Mutations in a nanobody against a DUF167 domain protein

The target was the DUF167 domain-containing protein of a Candidatus Woesearchaeota archaeon: MSTTLDIKSHIHNNLLNIKVVPHSSQNKIKIESGQIKVYLQAPPEKDKANLALLKFLNKECGLKAVIKSGLHSREKVLEIIN

The starting nanobody, numbered sequentially rather than by an antibody scheme, was: QVQLVESGGGLVQPGGSLRLSCVDSRSISNIFMANWYRQAPGKERELVAALIFDGDTGYADSVKGRFTISRDNAKNTVYLQMRDLKPEDTAVYYCNLVGRETGRRTPWGQGTQVTVSS

Here is the predicted structure of the unmutated complex.
Amino acid sequence: MSTTLDIKSHIHNNLLNIKVVPHSSQNKIKIESGQIKVYLQAPPEKDKANLALLKFLNKECGLKAVIKSGLHSREKVLEIIN
Amino acid sequence: QVQLVESGGGLVQPGGSLRLSCVDSRSISNIFMANWYRQAPGKERELVAALIFDGDTGYADSVKGRFTISRDNAKNTVYLQMRDLKPEDTAVYYCNLVGRETGRRTPWGQGTQVTVSS
């Protein structure tokens, strides 16, 4: 998948910077102006949105990640693990 | 105030095993994420194992197949089982937890030293 390869190319030192866009009509990932945006349908509760994010990245991109920073922020740094 | 205590480290020969424990003395019965990091002298802290969503786990390539992260919810304890230890595993090991209810990350504890030496 070309989008998956593009997302993986943004991983540096096992870190991936993303922006979450909540309250979307569907889950999707886009690269806009060099920034990875993850659109989520998930409800606004932080733990549910964060869980939905990590599950979506795993399902769509095969990535396992933890949230290194931004637990309560739309701007997140993810740390990739295998 | 949350207080996280790592334990179980020690001196072990190459090929040996250790089980590290991470206990939060104050509260976290509903852990969202649990992570083990390590830091060797002169190196940056690195993530080595994670307990992620729905009981799934992840590992650094250097430890995959040798380390196992797990938890016991009844004891509010997260474990790191280390097998086939190598000198390269020598480091201070730190646990880091995120509570589901608070959504807050635990402060770093003092860590537990693991030394693998022949």

All structures and binding effects below were predicted by computation, not measured.

1. The first candidate carried p.Tyr59Ala in CDR2, where tyrosine shared a backbone hydrogen bond with target Asn82. Predicted affinity was essentially unchanged, so the starting design stayed. Alanine's backbone bonded to target Lys64 instead, and the ring appeared dispensable.

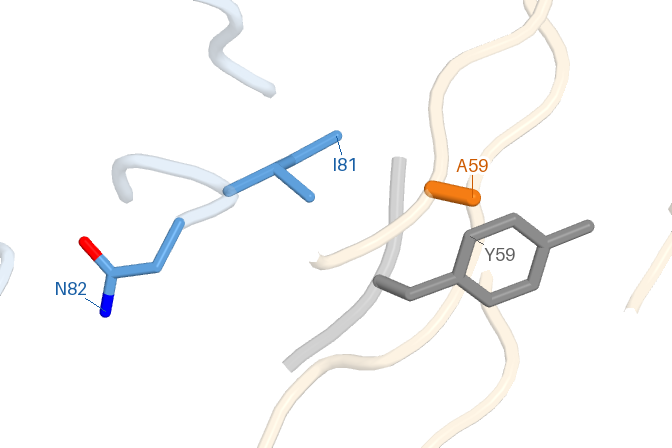
The p.Tyr59Ala site near target Ile81 and Asn82, with the old side chain gray, the new one orange and target residues blue. Dashes in these pictures mark polar contacts in a single prediction; the description keeps to bonds found in a majority of the models.

2. With p.Tyr59Trp, the same Asn82-bonded tyrosine became a larger aromatic. This candidate came out behind in the prediction. Its backbone also bonded to target Lys64, but the binder shifted and lost salt bridges to target Lys55 and Lys64, perhaps to accommodate the bulk.

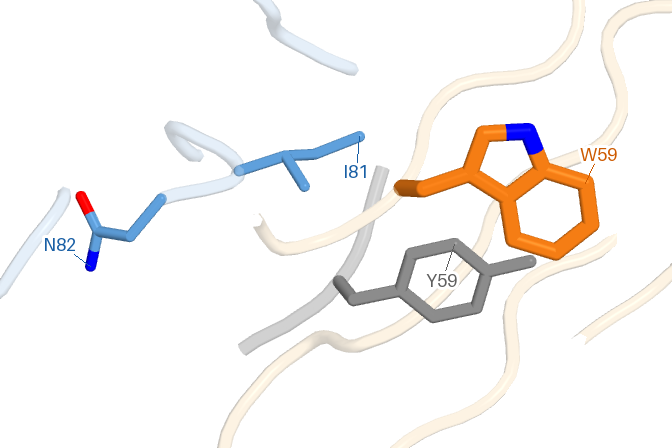
Mutation p.Tyr59Trp beside target Ile81 and Asn82.

3. In CDR3, p.Arg100Tyr replaced an arginine that rested against target Asp47. Predicted affinity fell. Tyrosine lay against target Leu51 and Lys55 in an altered pose, and binder Asp54 lost its salt bridge. A positive charge may have suited the acidic neighbor better.

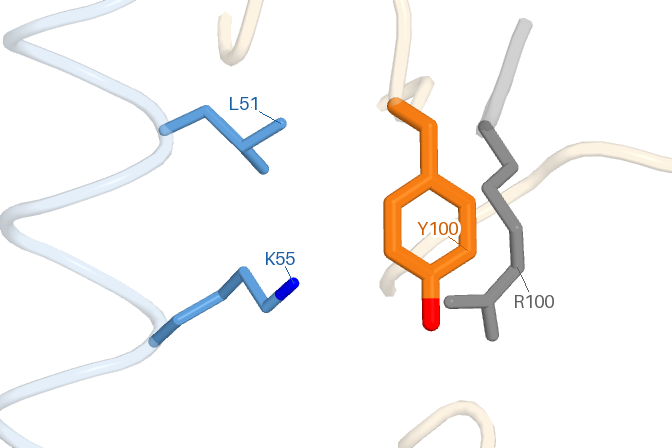
Mutation p.Arg100Tyr with target Leu51 and Lys55, the old binder overlaid on the new pose.

4. Mutation p.Arg100Val exchanged that arginine beside target Asp47 for a short hydrophobic residue. The result was a predicted loss. Valine still touched Asp47, so contacts alone did not explain it, though the charge was again missing.

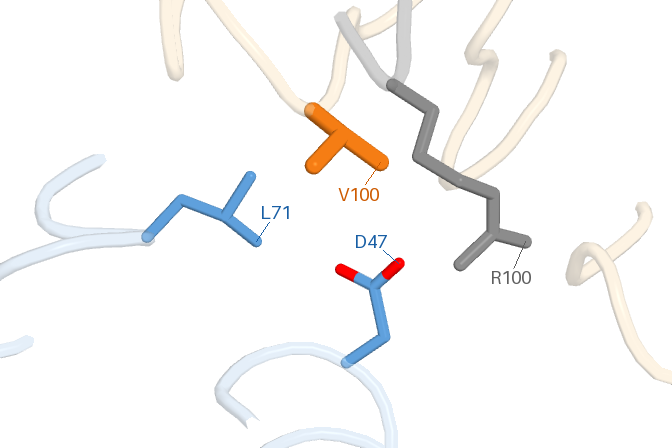
Mutation p.Arg100Val with target Asp47 and Leu71, the two binders superimposed.

5. In CDR1, p.Phe32Thr removed a ring that lay against target Asn50 and Leu51. The binder became less likely to bind, by the model. Threonine only grazed target Asp47 and Leu51, and was probably too small to cover this helical surface.

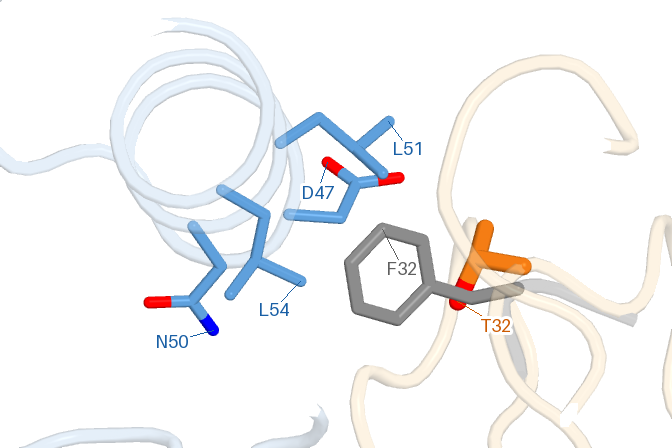
Mutation p.Phe32Thr among target Asp47, Asn50, Leu51 and Leu54.

6. The CDR3 mutation p.Gly99Asp added a side chain where glycine had no consistent target contact. Predicted affinity rose, making this the best design so far. Aspartate only brushed target Leu71, but binder Phe32 gained target Leu54 and Leu71, while hydrogen bonds to target Asn82 were lost. The benefit was probably indirect, perhaps through a less flexible loop.

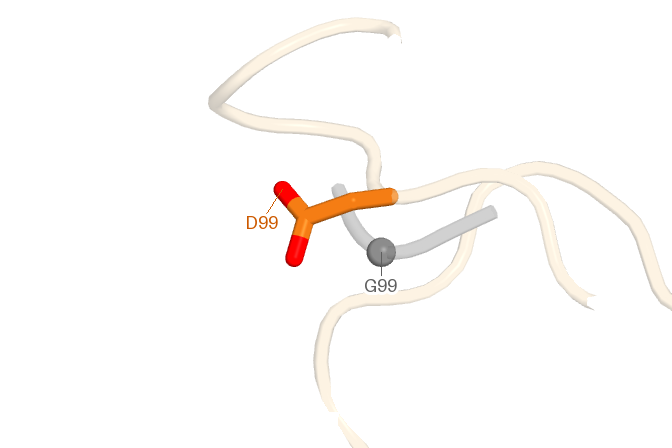
Mutation p.Gly99Asp with the binders superimposed and no target residue near enough to show.

7. On this new background, p.Tyr59Arg replaced a tyrosine that now only skimmed target Ile81. The model ranked it worse. Arginine's backbone bonded to target Lys64, while binder Thr57 lost its bond there and binder Gly103 lost one to target His72. The long side chain may have fitted poorly.

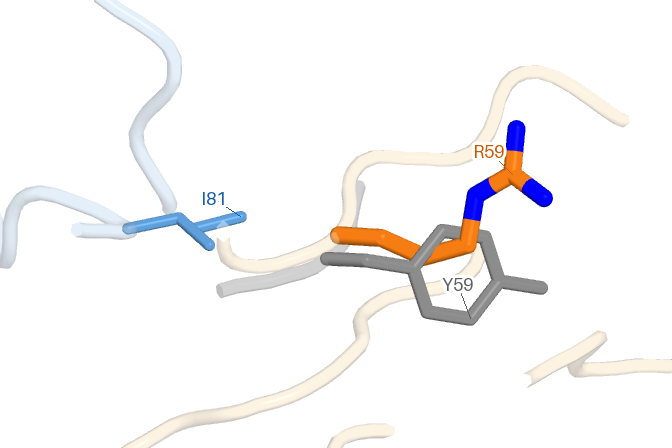
Mutation p.Tyr59Arg next to target Ile81.

8. Mutation p.Phe32Leu altered a binder residue that by now touched target Asp47, Asn50, Leu54, Ile67 and Leu71. Predicted affinity fell sharply. Leucine contacted only target Leu51, suggesting that hydrophobicity could not substitute for the ring's broad face.

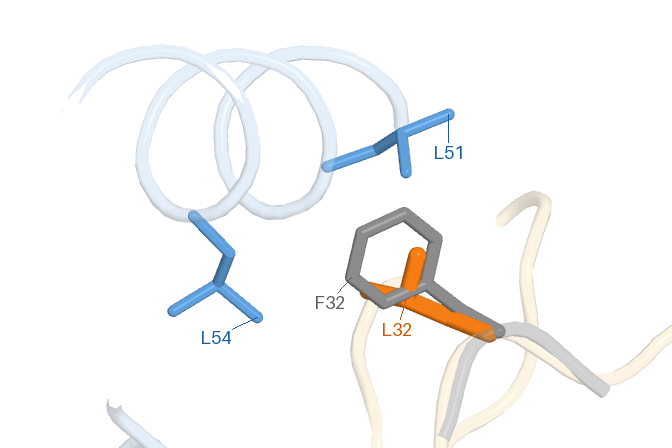
Mutation p.Phe32Leu with target Leu51 and Leu54, the two binders superimposed.

9. In CDR2, p.Asp56Tyr removed a salt bridge to target Lys64. The candidate came out level in the prediction and was not kept. Tyrosine leaned on target Leu51 and Lys55 and hydrogen-bonded to target Asn58, apparently offsetting the lost bridge and backbone bonds lost elsewhere.

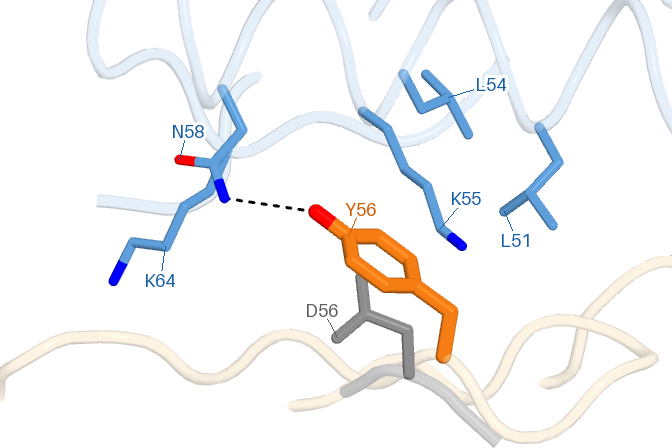
Mutation p.Asp56Tyr among target Leu51, Leu54, Lys55, Asn58 and Lys64.

10. Also in CDR2, p.Ile52Asp replaced an isoleucine in light contact with target Leu51 and Leu54. A large predicted loss followed. Aspartate hardly reached Leu51, and backbone bonds to target Lys64 and His72 disappeared. A charge beside these leucines was probably costly to strip of water.

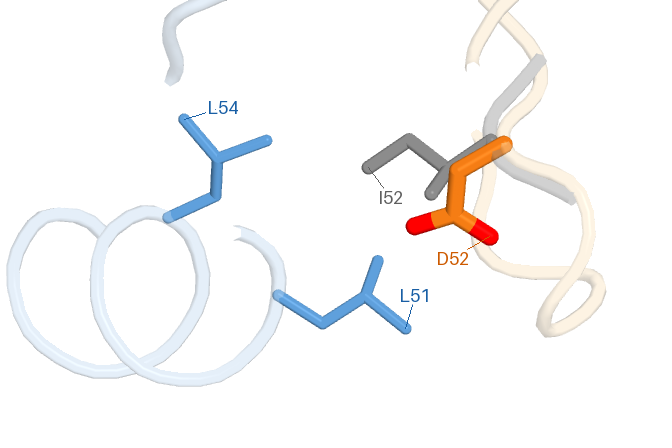
Mutation p.Ile52Asp facing target Leu51 and Leu54.

11. Mutation p.Arg100Val was tried again, now that arginine made a salt bridge to target Asp47 and a backbone hydrogen bond to target His72. It came out far behind in the prediction. Valine sat against target Leu51, the binder moved, and binder Phe32 left target Asn50 and Leu71. The charge pair had likely helped hold the pose.

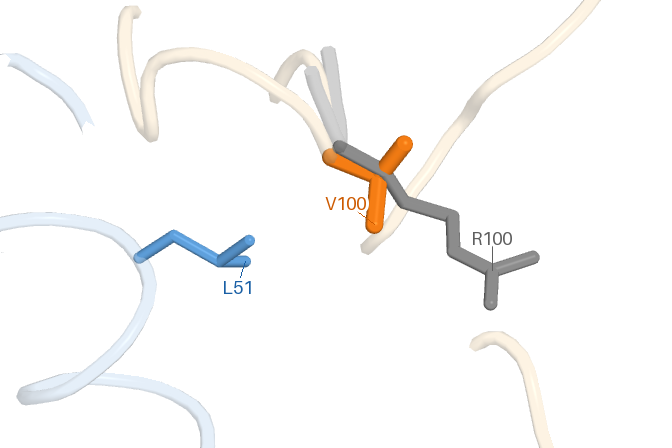
Mutation p.Arg100Val near target Leu51, the old binder overlaid on the new pose.

12. Mutation p.Tyr59Trp also returned, replacing the tyrosine at the edge of target Ile81. The model ranked it much worse. Tryptophan's backbone bonded to target Lys64 while binder Thr57 lost that bond. This modest exchange did not explain so large a drop, although bulky replacements here had consistently fared poorly.

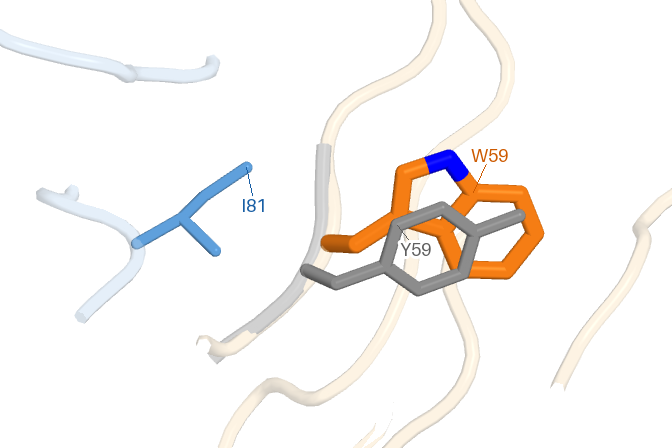
Mutation p.Tyr59Trp next to target Ile81.

13. With p.Phe32Asn, a small amide replaced the ring spanning target Asp47, Asn50, Leu54, Ile67 and Leu71. The candidate was far less likely to bind, by the model. Asparagine touched only target Leu51, the pose changed, and binder Arg100 lost its salt bridge. Like threonine and leucine, it seemed unable to fill the ring's place.

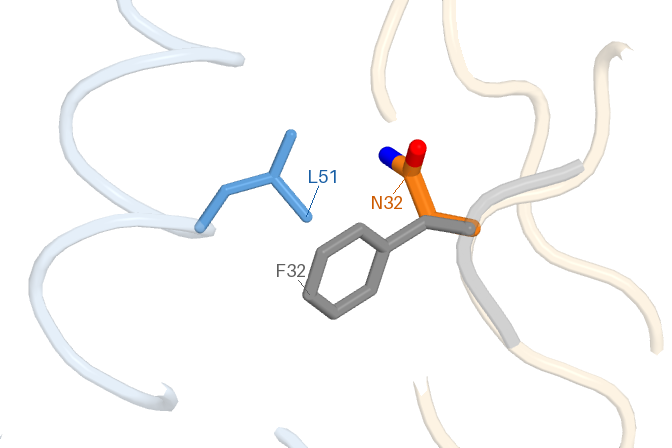
Mutation p.Phe32Asn beside target Leu51, the old binder overlaid on the new pose.

14. In CDR1, p.Met33Gln replaced a methionine resting on target Val66. This gave a predicted gain and became the best design so far. Glutamine hydrogen-bonded to the backbone of target Ile67, plausibly satisfying a polar group on that strand while keeping methionine's reach. The gain came despite binder Arg105 approaching the like-charged target Lys68.

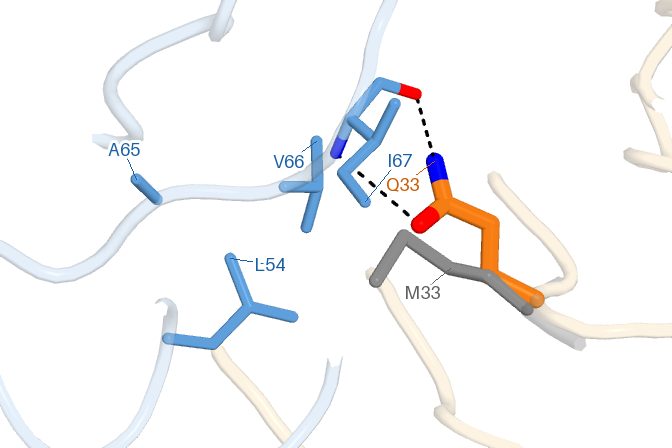
Mutation p.Met33Gln with target Leu54, Ala65, Val66 and Ile67.

15. The CDR2 mutation p.Phe53Ile replaced a ring touching target Asp47 and Leu51. It came out ahead in the prediction and was carried forward. Isoleucine kept the Leu51 contact, binder Arg100 settled against Asp47, and binder Leu47 gained target Val66. The smaller side chain may have left arginine more room.

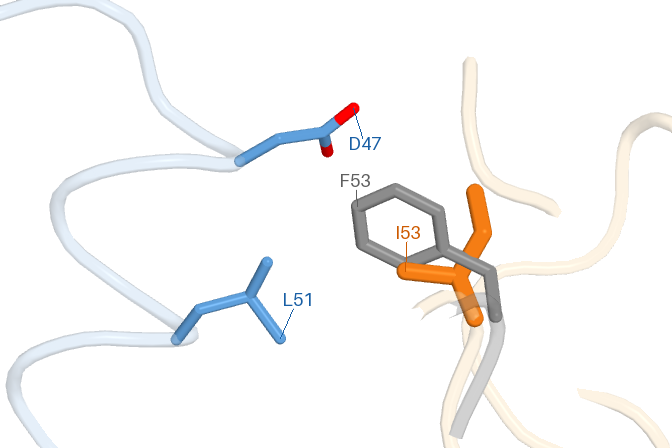
Mutation p.Phe53Ile beside target Asp47 and Leu51.

16. In CDR3, p.Thr102Tyr enlarged a residue in marginal contact with target His72. Predicted affinity held about steady, and threonine was retained. Tyrosine made the same faint contact, suggesting that this side chain contributed little.

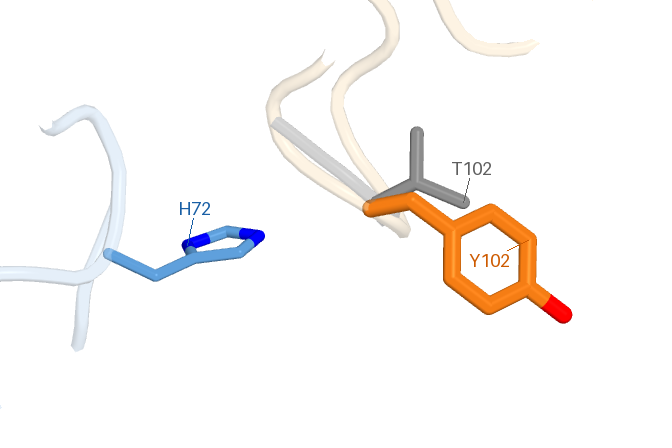
Mutation p.Thr102Tyr near target His72.

17. Mutation p.Arg105Glu reversed the charge of a CDR3 residue lying against the positive target Lys68. The model ranked it about the same, and it was not adopted. Glutamate formed a salt bridge with Lys68, but binder Asp56 lost its bridge to target Lys64, so the effects may have cancelled.

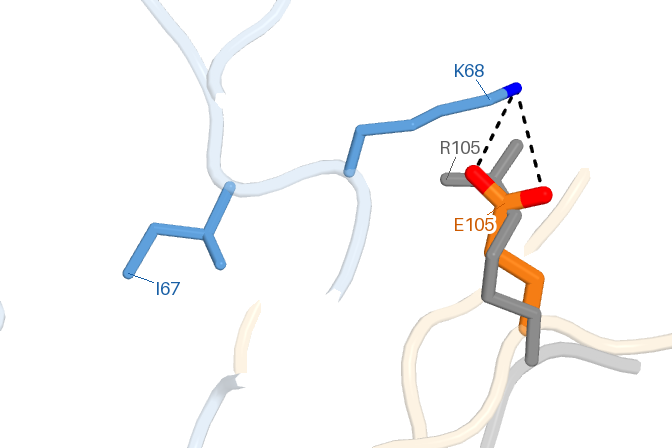
Mutation p.Arg105Glu with target Ile67 and Lys68.

The best design overall, p.Met33Gln+p.Phe53Ile+p.Gly99Asp, ranked far better than the start and had a confidently predicted interface: QVQLVESGGGLVQPGGSLRLSCVDSRSISNIFQANWYRQAPGKERELVAALIIDGDTGYADSVKGRFTISRDNAKNTVYLQMRDLKPEDTAVYYCNLVDRETGRRTPWGQGTQVTVSS

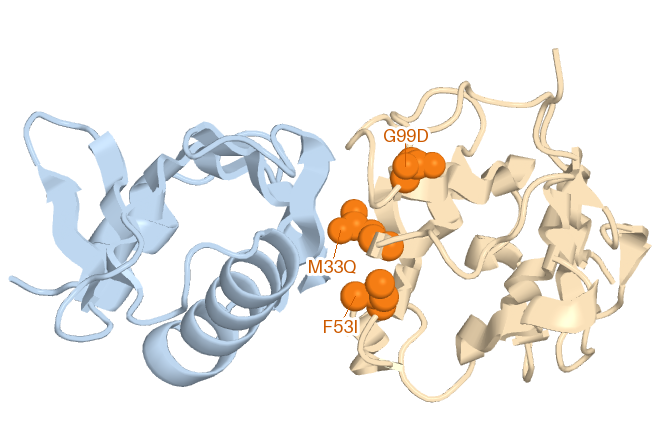
The final complex, with the target pale blue, the binder pale orange and the mutated side chains as orange spheres.

Against this target, the predictions favored phenylalanine at binder position 32, covering target Asp47, Asn50, Leu51 and Leu71, and arginine at 100, paired with Asp47. They favored aliphatic side chains at 52 and 53 against the target's helical leucines, glutamine at 33 to bond with the target strand's backbone, and aspartate over glycine at 99, probably for loop shape. Binder Asp54 and Asp56 paired with target Lys55 and Lys64, while framework Tyr37 and Leu47 met target Glu79, though of these only Asp56 was varied. Positions 56, 102 and 105 each tolerated a substitution without predicted gain, as did 59 with alanine. The changes to avoid, by the model, were a smaller residue at 32, loss of arginine at 100, an acidic residue at 52, and tryptophan or arginine at 59.